Student: What surface does this minibinder cover on the S1 motif domain-containing protein from a Planctomycetaceae bacterium?

The target sequence is: MLGTLGQPREDISEHAPRLERTQIDPEKIGLLIGPGGKTIRAIQDETGTQIDIQEDGGTATVTVASKDGTAAEAALARIEALTEDVKVGRVYSGTVSSVKDFGVFVEIAPGKDGLCHISELADGFVKSVADVCSVGDKMDVKVIAVDDQNRVKLSRRAVLAEAGGGEGGGDGGEADGAGGTDDGGGEGGQE

The 64-residue starting binder is: SNFSREERRRIRRLLRKFEKEIREVVDDPEEAERIARELEREAENMSYREVVREYIRILKSLIR

The predicted pose of the binder on its target:
Amino acid sequence: MLGTLGQPREDISEHAPRLERTQIDPEKIGLLIGPGGKTIRAIQDETGTQIDIQEDGGTATVTVASKDGTAAEAALARIEALTEDVKVGRVYSGTVSSVKDFGVFVEIAPGKDGLCHISELADGFVKSVADVCSVGDKMDVKVIAVDDQNRVKLSRRAVLAEAGGGEGGGDGGEADGAGGTDDGGGEGGQE
Amino acid sequence: SNFSREERRRIRRLLRKFEKEIREVVDDPEEAERIARELEREAENMSYREVVREYIRILKSLIR
Repeated sequence: MLGTLGQPREDISEHAPRLERTQIDPEKIGLLIGPGGKTIRAIQDETGTQIDIQEDGGTATVTVASKDGTAAEAALARIEALTEDVKVGRVYSGTVSSVKDFGVFVEIAPGKDGLCHISELADGFVKSVADVCSVGDKMDVKVIAVDDQNRVKLSRRAVLAEAGGGEGGGDGGEADGAGGTDDGGGEGGQE
Repeated sequence: SNFSREERRRIRRLLRKFEKEIREVVDDPEEAERIARELEREAENMSYREVVREYIRILKSLIR
């Protein structure tokens, strides 16, 4: 009731504009804008934000303005999901887009596909790719590499191995550390 | 030219995407082609940054 003392500044500051920024590859601007601008407008309308794009240092800086920091963060997350490159080591739930003798192409995000070579398609020997999957099938695949031409290499075997009990790290057994304490002074001639 | 082979390749890739976007935005296919060819012609003398800036400017003006 007697909140009249400190009122003006504290009540009003919540309406200050919020700006959030990210940078995207200029070749990805079309993904953000979408056909006829529909994608960018949908993001703006659904989050109640305004999105602007400017060139900056050979990249595209995307600025999101809103009255609400939560709304700006939500819009930014959608923009980053649309425009982010695939990440090596990440598992994606994809859809088989085509089947070849040497492997399958799997769409892991809109407009993004990768090759799962026949040697990476299952936990054992695969005689024929068509014996394992067909166009339209869903499969979980791990990105194992992205080359200099942005070709994405996928592995279903890696996903199956994680489910079967992750053999990786244990072999490393880098416990030489026991000796490292005494020779700490001896490494590199020491003195 | 003064631009690296890689930079020229990046510019060409960007221009192909620009042409596609223009055709989706502009109803008149002849006008869409004129816009795309004008930028392609101008891009011969632009750095990658200048092409990106012009691409953004044109797209923003077309999607109003």

Tutor: It covers a loop and helix, including target P26, E27, I29, G30 and I33, and a neighboring strand with acidic D52 and E55. The binder meets them with its first and third helices. Every structure and binding outcome we discuss is computed, not measured.

Student: If we swap in K60Y, does the binder hold onto the target any differently?

Tutor: Yes, it is predicted to lose much of its hold. Binder K60, in the third helix, forms a salt bridge with target D52 and a hydrogen bond to the backbone of target I53. The variant cannot be placed reliably, but tyrosine lacks the charged, flexible tip that probably suits this strand. The starting design remains the running best.

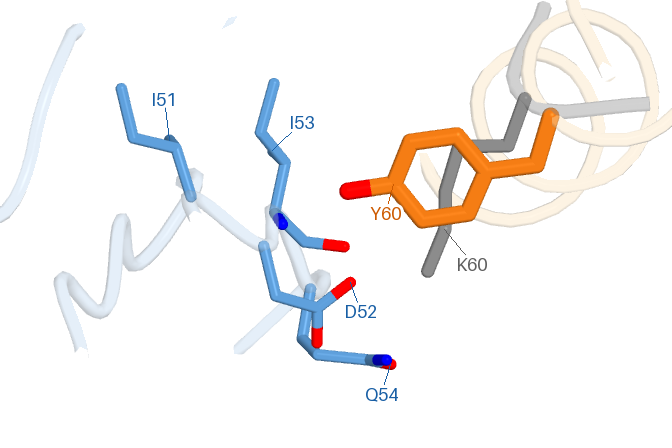
K60Y overlaid on the earlier pose near target D52 and I53, with the old side chain gray, the new one orange and target residues blue. Only one of the repeated predictions is pictured each time, with dashes for its possible hydrogen bonds; a bond that most other predictions lack is treated as absent in the text.

Student: Is binding diminished or enhanced with Y48N and R53K?

Tutor: Diminished, the prediction says, so neither is kept. In the third helix, binder Y48 rests on target P26, and binder R53 against target E55. Asparagine gives up the ring, while lysine keeps the charge but loses arginine's flat end. With the new pose uncertain, either could be responsible.

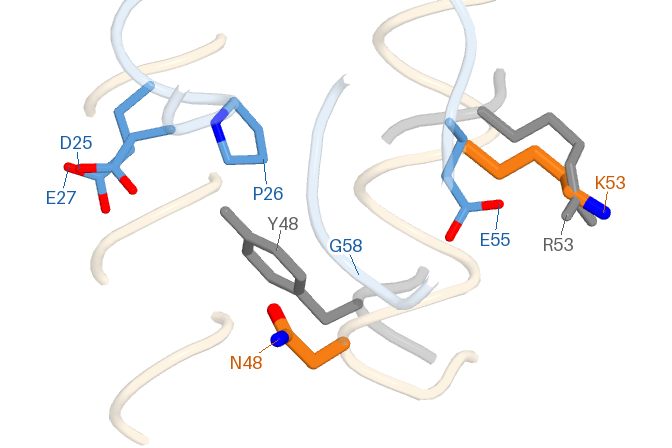
R53K and Y48N, with target P26, E27, E55 and G58.

Student: Briefly, what do E21Q and D27P do to binding?

Tutor: They improve predicted binding, and this design becomes the running best. Binder E21, in the first helix, simply lies against target G30. Q21 hydrogen bonds to the backbone of target E27 and G30 and also touches K28. An amide can donate hydrogen bonds where a carboxylate cannot, which plausibly helps. Binder loop position 27 has no lasting contact before or after, though proline may contribute by stiffening the loop.

Elsewhere, binder F18 gains target P26, and binder V25 makes a backbone hydrogen bond with target G36. Binder R13 loses its salt bridge to target E27, and binder L14 its packing there.

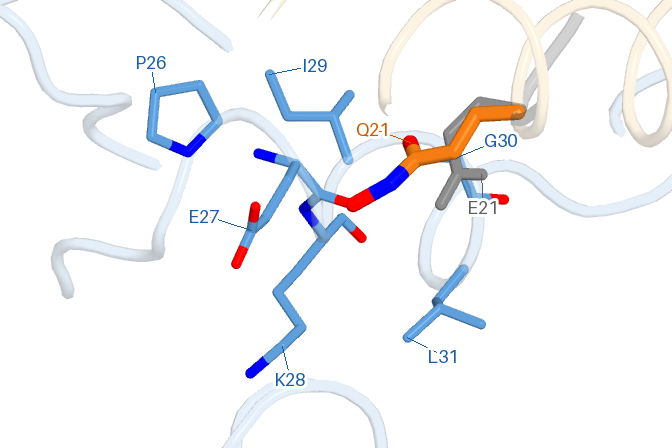
E21Q beside target E27, K28 and G30, with the old binder overlaid on the new pose.

Student: Would E24P with V52I bind any differently from the running best?

Tutor: Yes, it is expected to bind more weakly. Binder E24 only grazes target P35, whereas proline meets both P35 and G36. At binder position 52, isoleucine keeps target P26 and E55 and adds G58. But binder V25 trades packing on target I33 for G36, and binder K17 and F18 lose packing on target E27 and P26, respectively. The local gains may come at the cost of the first helix's fit.

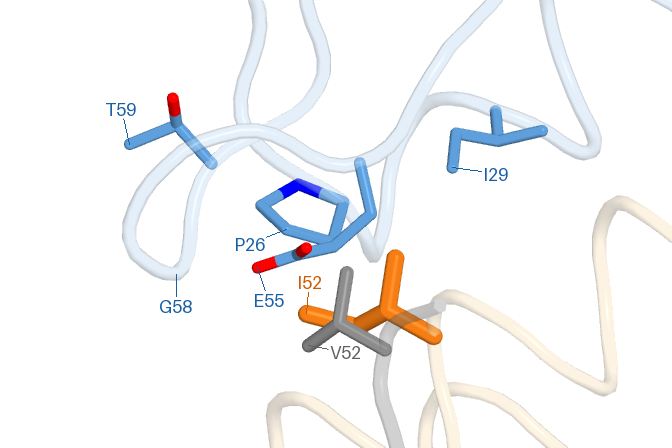
V52I, with target P26, E55 and G58.

Student: How does a design with R49Y, V52A and L59R compare?

Tutor: It is modeled as binding far more weakly, with no dependable pose. Binder R49 pairs with target E55, binder V52 covers target P26 and E55, and binder L59 lies on target I29 and I33. The substitutions remove a charge, shrink a packing group and put a charge where nonpolar surfaces meet. Any of these might hurt.

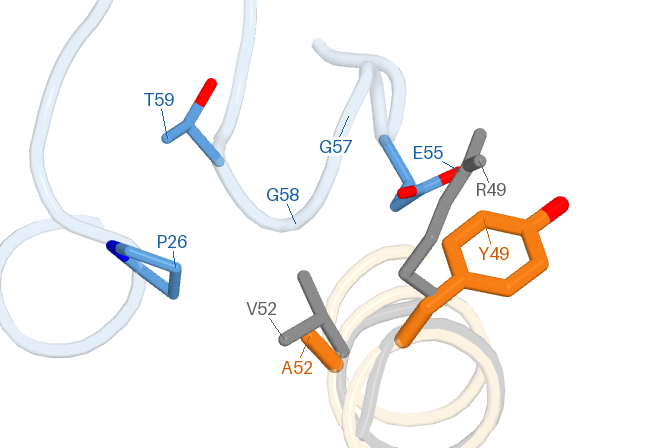
R49Y and V52A overlaid on the earlier pose, near target P26, E55 and G57.

Student: Tighter or looser after Q21I, V25Q and I56F?

Tutor: Much looser, by prediction, and the new contacts are unclear. Isoleucine cannot make binder Q21's side-chain hydrogen bonds. Glutamine puts a polar group where binder V25 meets target G30 and I33. Binder I56 nestles among target I29, I53, Q54 and E55, where a phenyl ring may be too large.

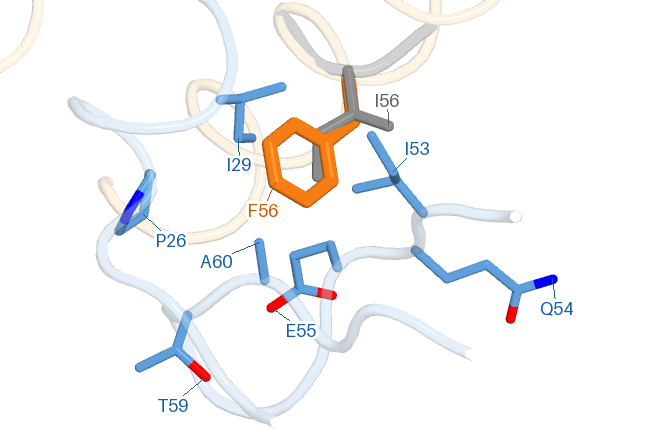
I56F overlaid on the earlier pose, among target I29, I53, Q54 and E55.

Student: If we swap in Y55M, I56N and I63V, does the hold change?

Tutor: Yes, the predicted hold is far weaker, and no trustworthy arrangement emerges. Binder Y55 and I56 both touch target I29, while binder I63 reaches target I33, G37 and I40. Making position 56 polar and trimming the other two may erode the third helix's hydrophobic face, but this design cannot apportion blame.

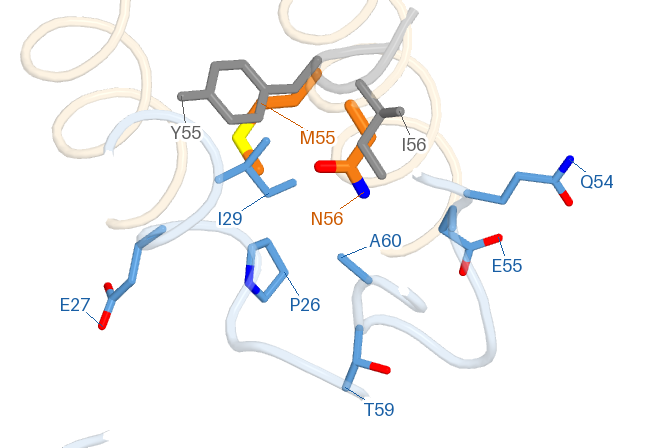
I56N and Y55M overlaid on the earlier pose, near target P26, I29, Q54 and E55.

Student: Is binding enhanced or diminished with Q21L, V25Q and V52F?

Tutor: Greatly diminished in the prediction, which leaves the pose unresolved. Binder position 21 again loses the amide that bonds to the target backbone, and position 25 again turns polar. Phenylalanine might also crowd target P26 and E55, where binder V52 fits.

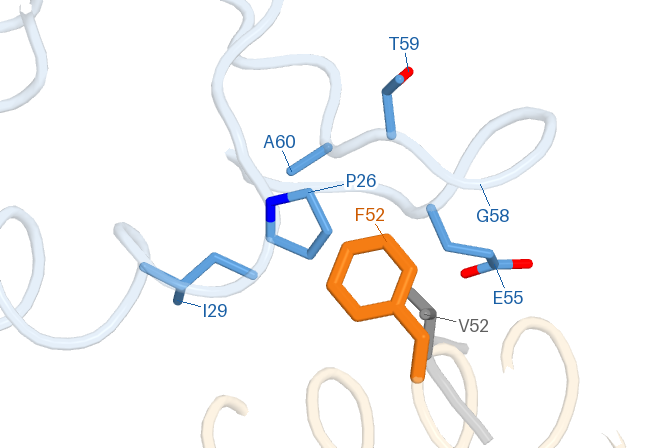
V52F, with target P26, I29, E55 and G58.

Student: In brief, R49E and binding?

Tutor: Essentially no predicted effect, so the running best keeps R49. That arginine touches target E55 and G57 and forms a salt bridge with E55, while glutamate retains only the G57 contact. Since even charge reversal is tolerated, this bridge seems to add little, perhaps because water competes for the charges.

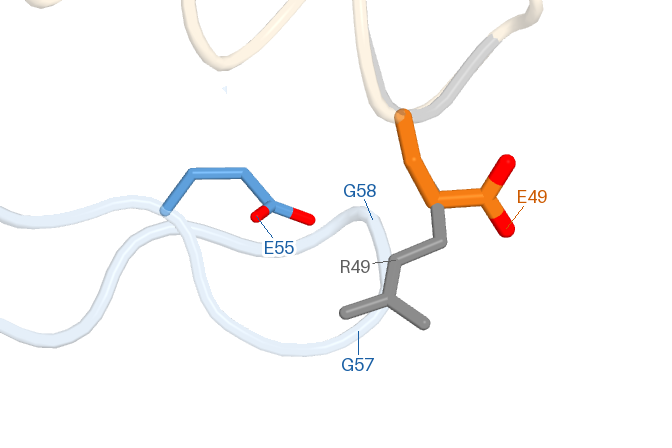
R49E near target E55, G57 and G58, with the old binder overlaid on the new pose.

Student: Would F18K leave the binder binding any differently?

Tutor: Yes, far more weakly, as computed. Binder F18, in the first helix, lies against target P26 and E27. The lysine variant has no convincing placement. A flexible, charged chain is probably a poor replacement for the ring, either against the target or within the binder's own fold.

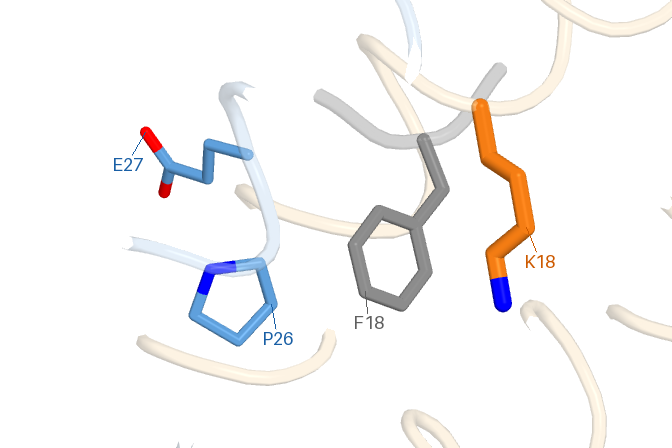
F18K, with target P26 and E27.

Student: Describe how a design with K17R, Y48F and R53Q binds compared with the running best.

Tutor: It is predicted to bind more weakly. Binder R17 preserves lysine's salt bridge with target E27, and binder F48 preserves tyrosine's contact with target G58. Binder Q53 still touches target E55 but, being neutral, loses the salt bridge. That loss is the likeliest cause, although it is not tested alone.

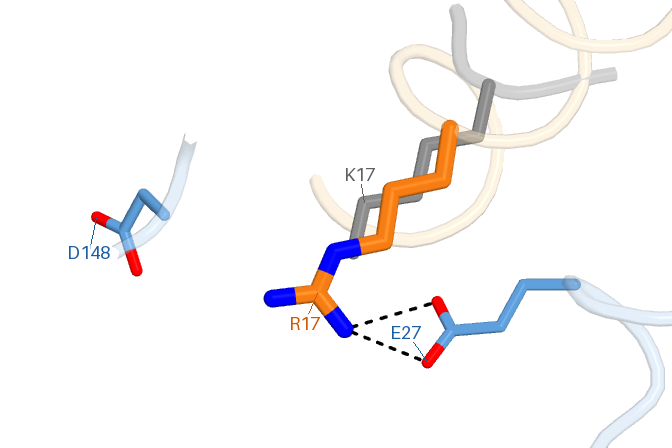
K17R, with target E27 and D148.

Student: Tighter or looser with Y48T, R49D and V52Y?

Tutor: Far looser in the model. Binder T48 loses tyrosine's contact with target G58, and binder D49 puts a negative charge near target E55 in place of a salt bridge. Binder Y52 keeps target P26 but exchanges E55 for G58. Binder P27 gains target G36, while binder F18 and Y55 lose target P26 and I29, respectively. Repulsion may contribute, but R49E is tolerated, so disturbed packing is also a suspect.

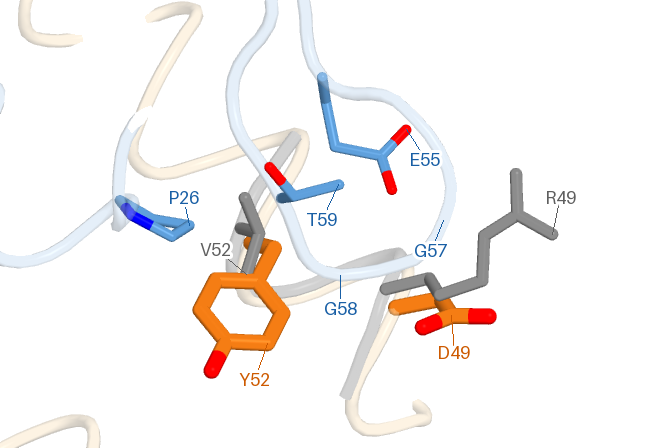
V52Y and R49D, with target P26, E55, G57 and G58.

Student: With Q21Y, V52K and R53K swapped in, does the binder hold on differently?

Tutor: Yes, it is expected to hold far less well, and its position is uncertain. Tyrosine may be too bulky for binder Q21's place against the target backbone. Lysine at binder position 52 brings charge to a contact with nonpolar target P26, and at 53 it changes the group paired with target E55. Their effects cannot be separated.

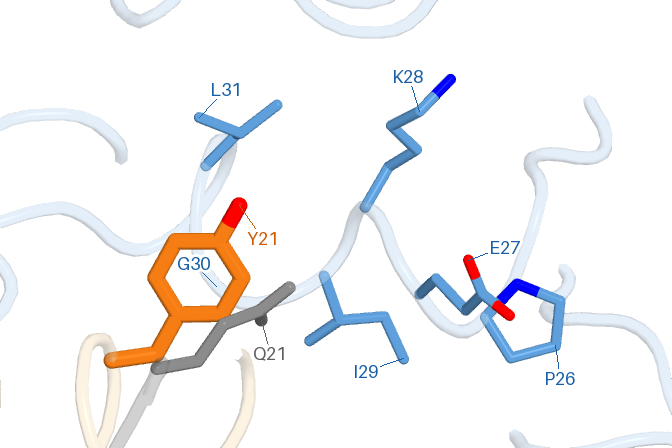
Q21Y, with target residues P26 through L31.

Student: Does I56V diminish binding or enhance it?

Tutor: It diminishes predicted binding. Binder I56 touches target I29, I53, Q54 and E55, while valine keeps only I53 and Q54. Valine is similarly branched but a carbon smaller, so isoleucine's extra reach appears to matter for spanning the target's helix and strand.

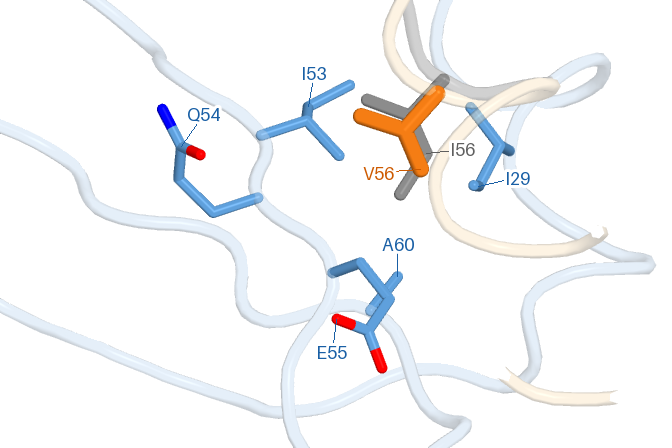
I56V, with target I29, I53, Q54 and E55.

Student: Briefly, what about I56L with I63D?

Tutor: They severely impair modeled binding, leaving no clear pose. Leucine keeps binder I56's size but branches differently, which may spoil its fit. Aspartate puts a charge where binder I63 meets target I33 and I40, and burying an unpaired charge is generally costly. Either or both could matter.

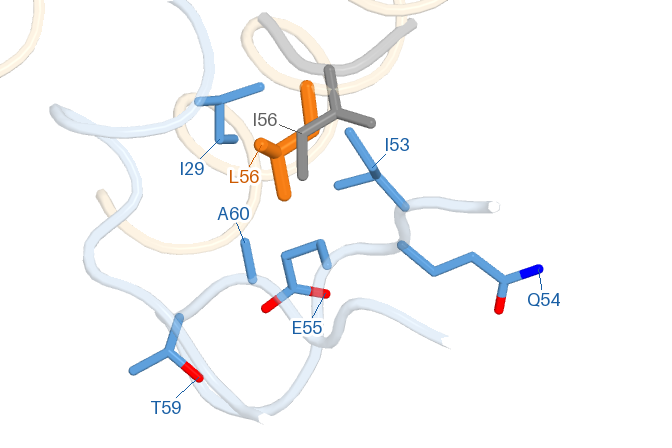
I56L overlaid on the earlier pose, among target I29, I53, Q54 and E55.

Student: Would F18W bind any differently from the running best?

Tutor: Yes, more weakly, according to the prediction. Binder F18 touches target P26 and E27, but tryptophan makes no consistent target contact, although binder R49 picks up target G58. Being aromatic is apparently not enough, and the larger ring may not fit the same space.

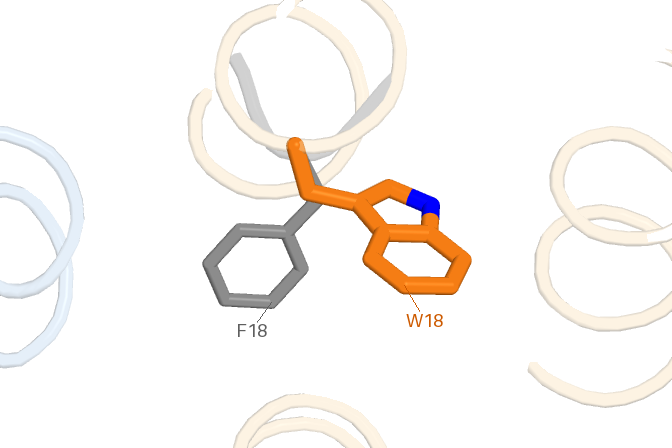
F18W, with the old binder overlaid on the new pose and no target residue near enough to draw.

Student: How does I35L bind compared with the running best?

Tutor: It is predicted to bind more tightly and becomes the running best. Binder position 35, in the second helix, has no stable target contact with either side chain. Binder V25 trades target I33 for G34, binder P27 gains target G36, and binder Q21 loses its packing against target G30. These shifts do not clearly explain the gain, which may come from packing inside the binder.

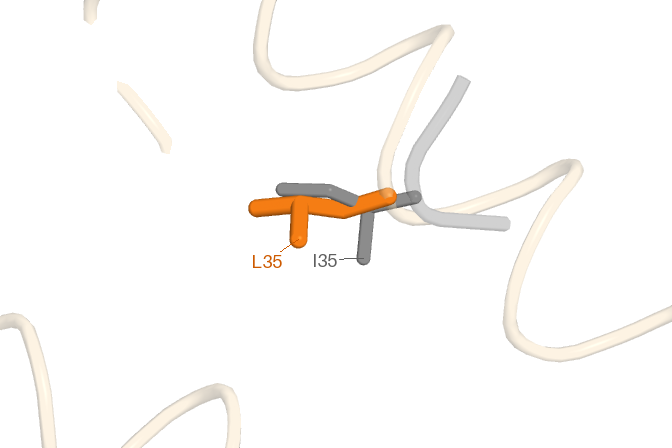
I35L, with no target residue near enough to draw.

Student: Tighter or looser after E24Y, Y55M and L59F?

Tutor: Tighter, as predicted, and all three are kept. Where binder E24 only brushes target P35, Y24 spreads over target G30, L31, G34 and P35. Glycines leave backbone exposed, which may suit a flat ring. Binder position 55 switches from target I29 to P26, while binder F59 keeps leucine's contacts with target I29 and I33 and adds G30.

Binder Q21 gains hydrogen bonds to the backbone of target P26 and I29 and settles against G30 again. Binder F18, V25 and P27 lose target P26, G34 and G36, respectively. No substitution earns the credit alone, and Y55M also appears in a much poorer design.

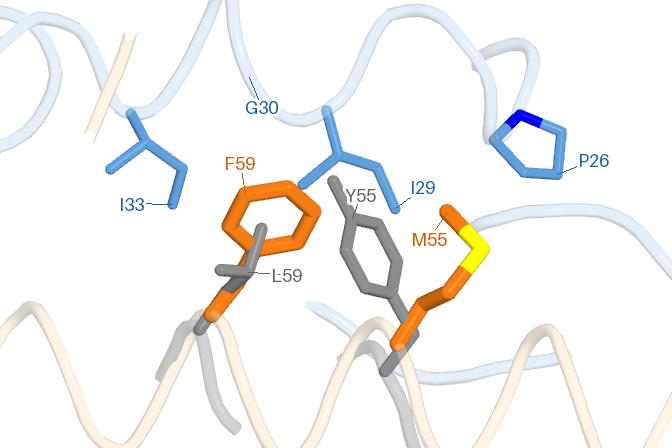
L59F and Y55M, with target P26, I29, G30 and I33.

Student: Which design is best overall?

Tutor: The one carrying E21Q, E24Y, D27P, I35L, Y55M and L59F. Its predicted binding is far better than the starting design's, and its interface is modeled with confidence.

Its sequence is: SNFSREERRRIRRLLRKFEKQIRYVVPDPEEAERLARELEREAENMSYREVVREMIRIFKSLIR

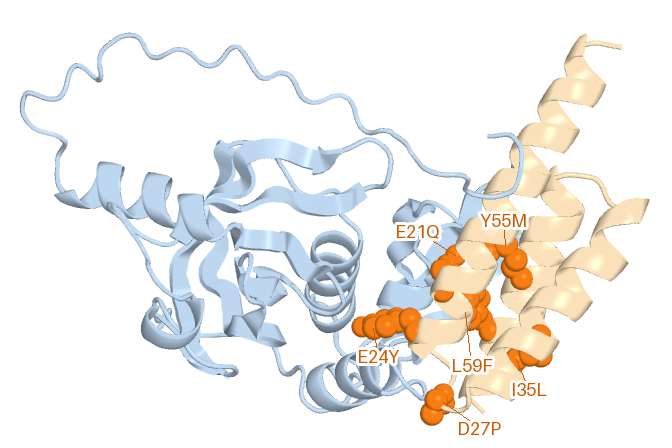
The whole final complex, with the target pale blue, the binder pale orange and side chains that differ from the start as orange spheres.

Student: So what does this target want from a binder?

Tutor: The predictions favor an amide at binder position 21, bonding to the target backbone between P26 and G30, with Y24 and V25 covering the glycine-rich stretch nearby. On the binder's third helix, they favor a nonpolar face of compact V52, M55, I56, F59 and I63, flanked by positive K60 and probably R53, which pair with target D52 and E55. Binder R49 seems less important. Phenylalanine is preferred at binder position 18 and leucine at 35, though neither is part of the final interface.

They disfavor tyrosine at binder position 60, valine at 56, and lysine or tryptophan at 18. More tentatively, because those substitutions come in groups, they argue against losing the amide at 21, resizing 52, or putting polar or charged side chains at 25, 56, 59 or 63.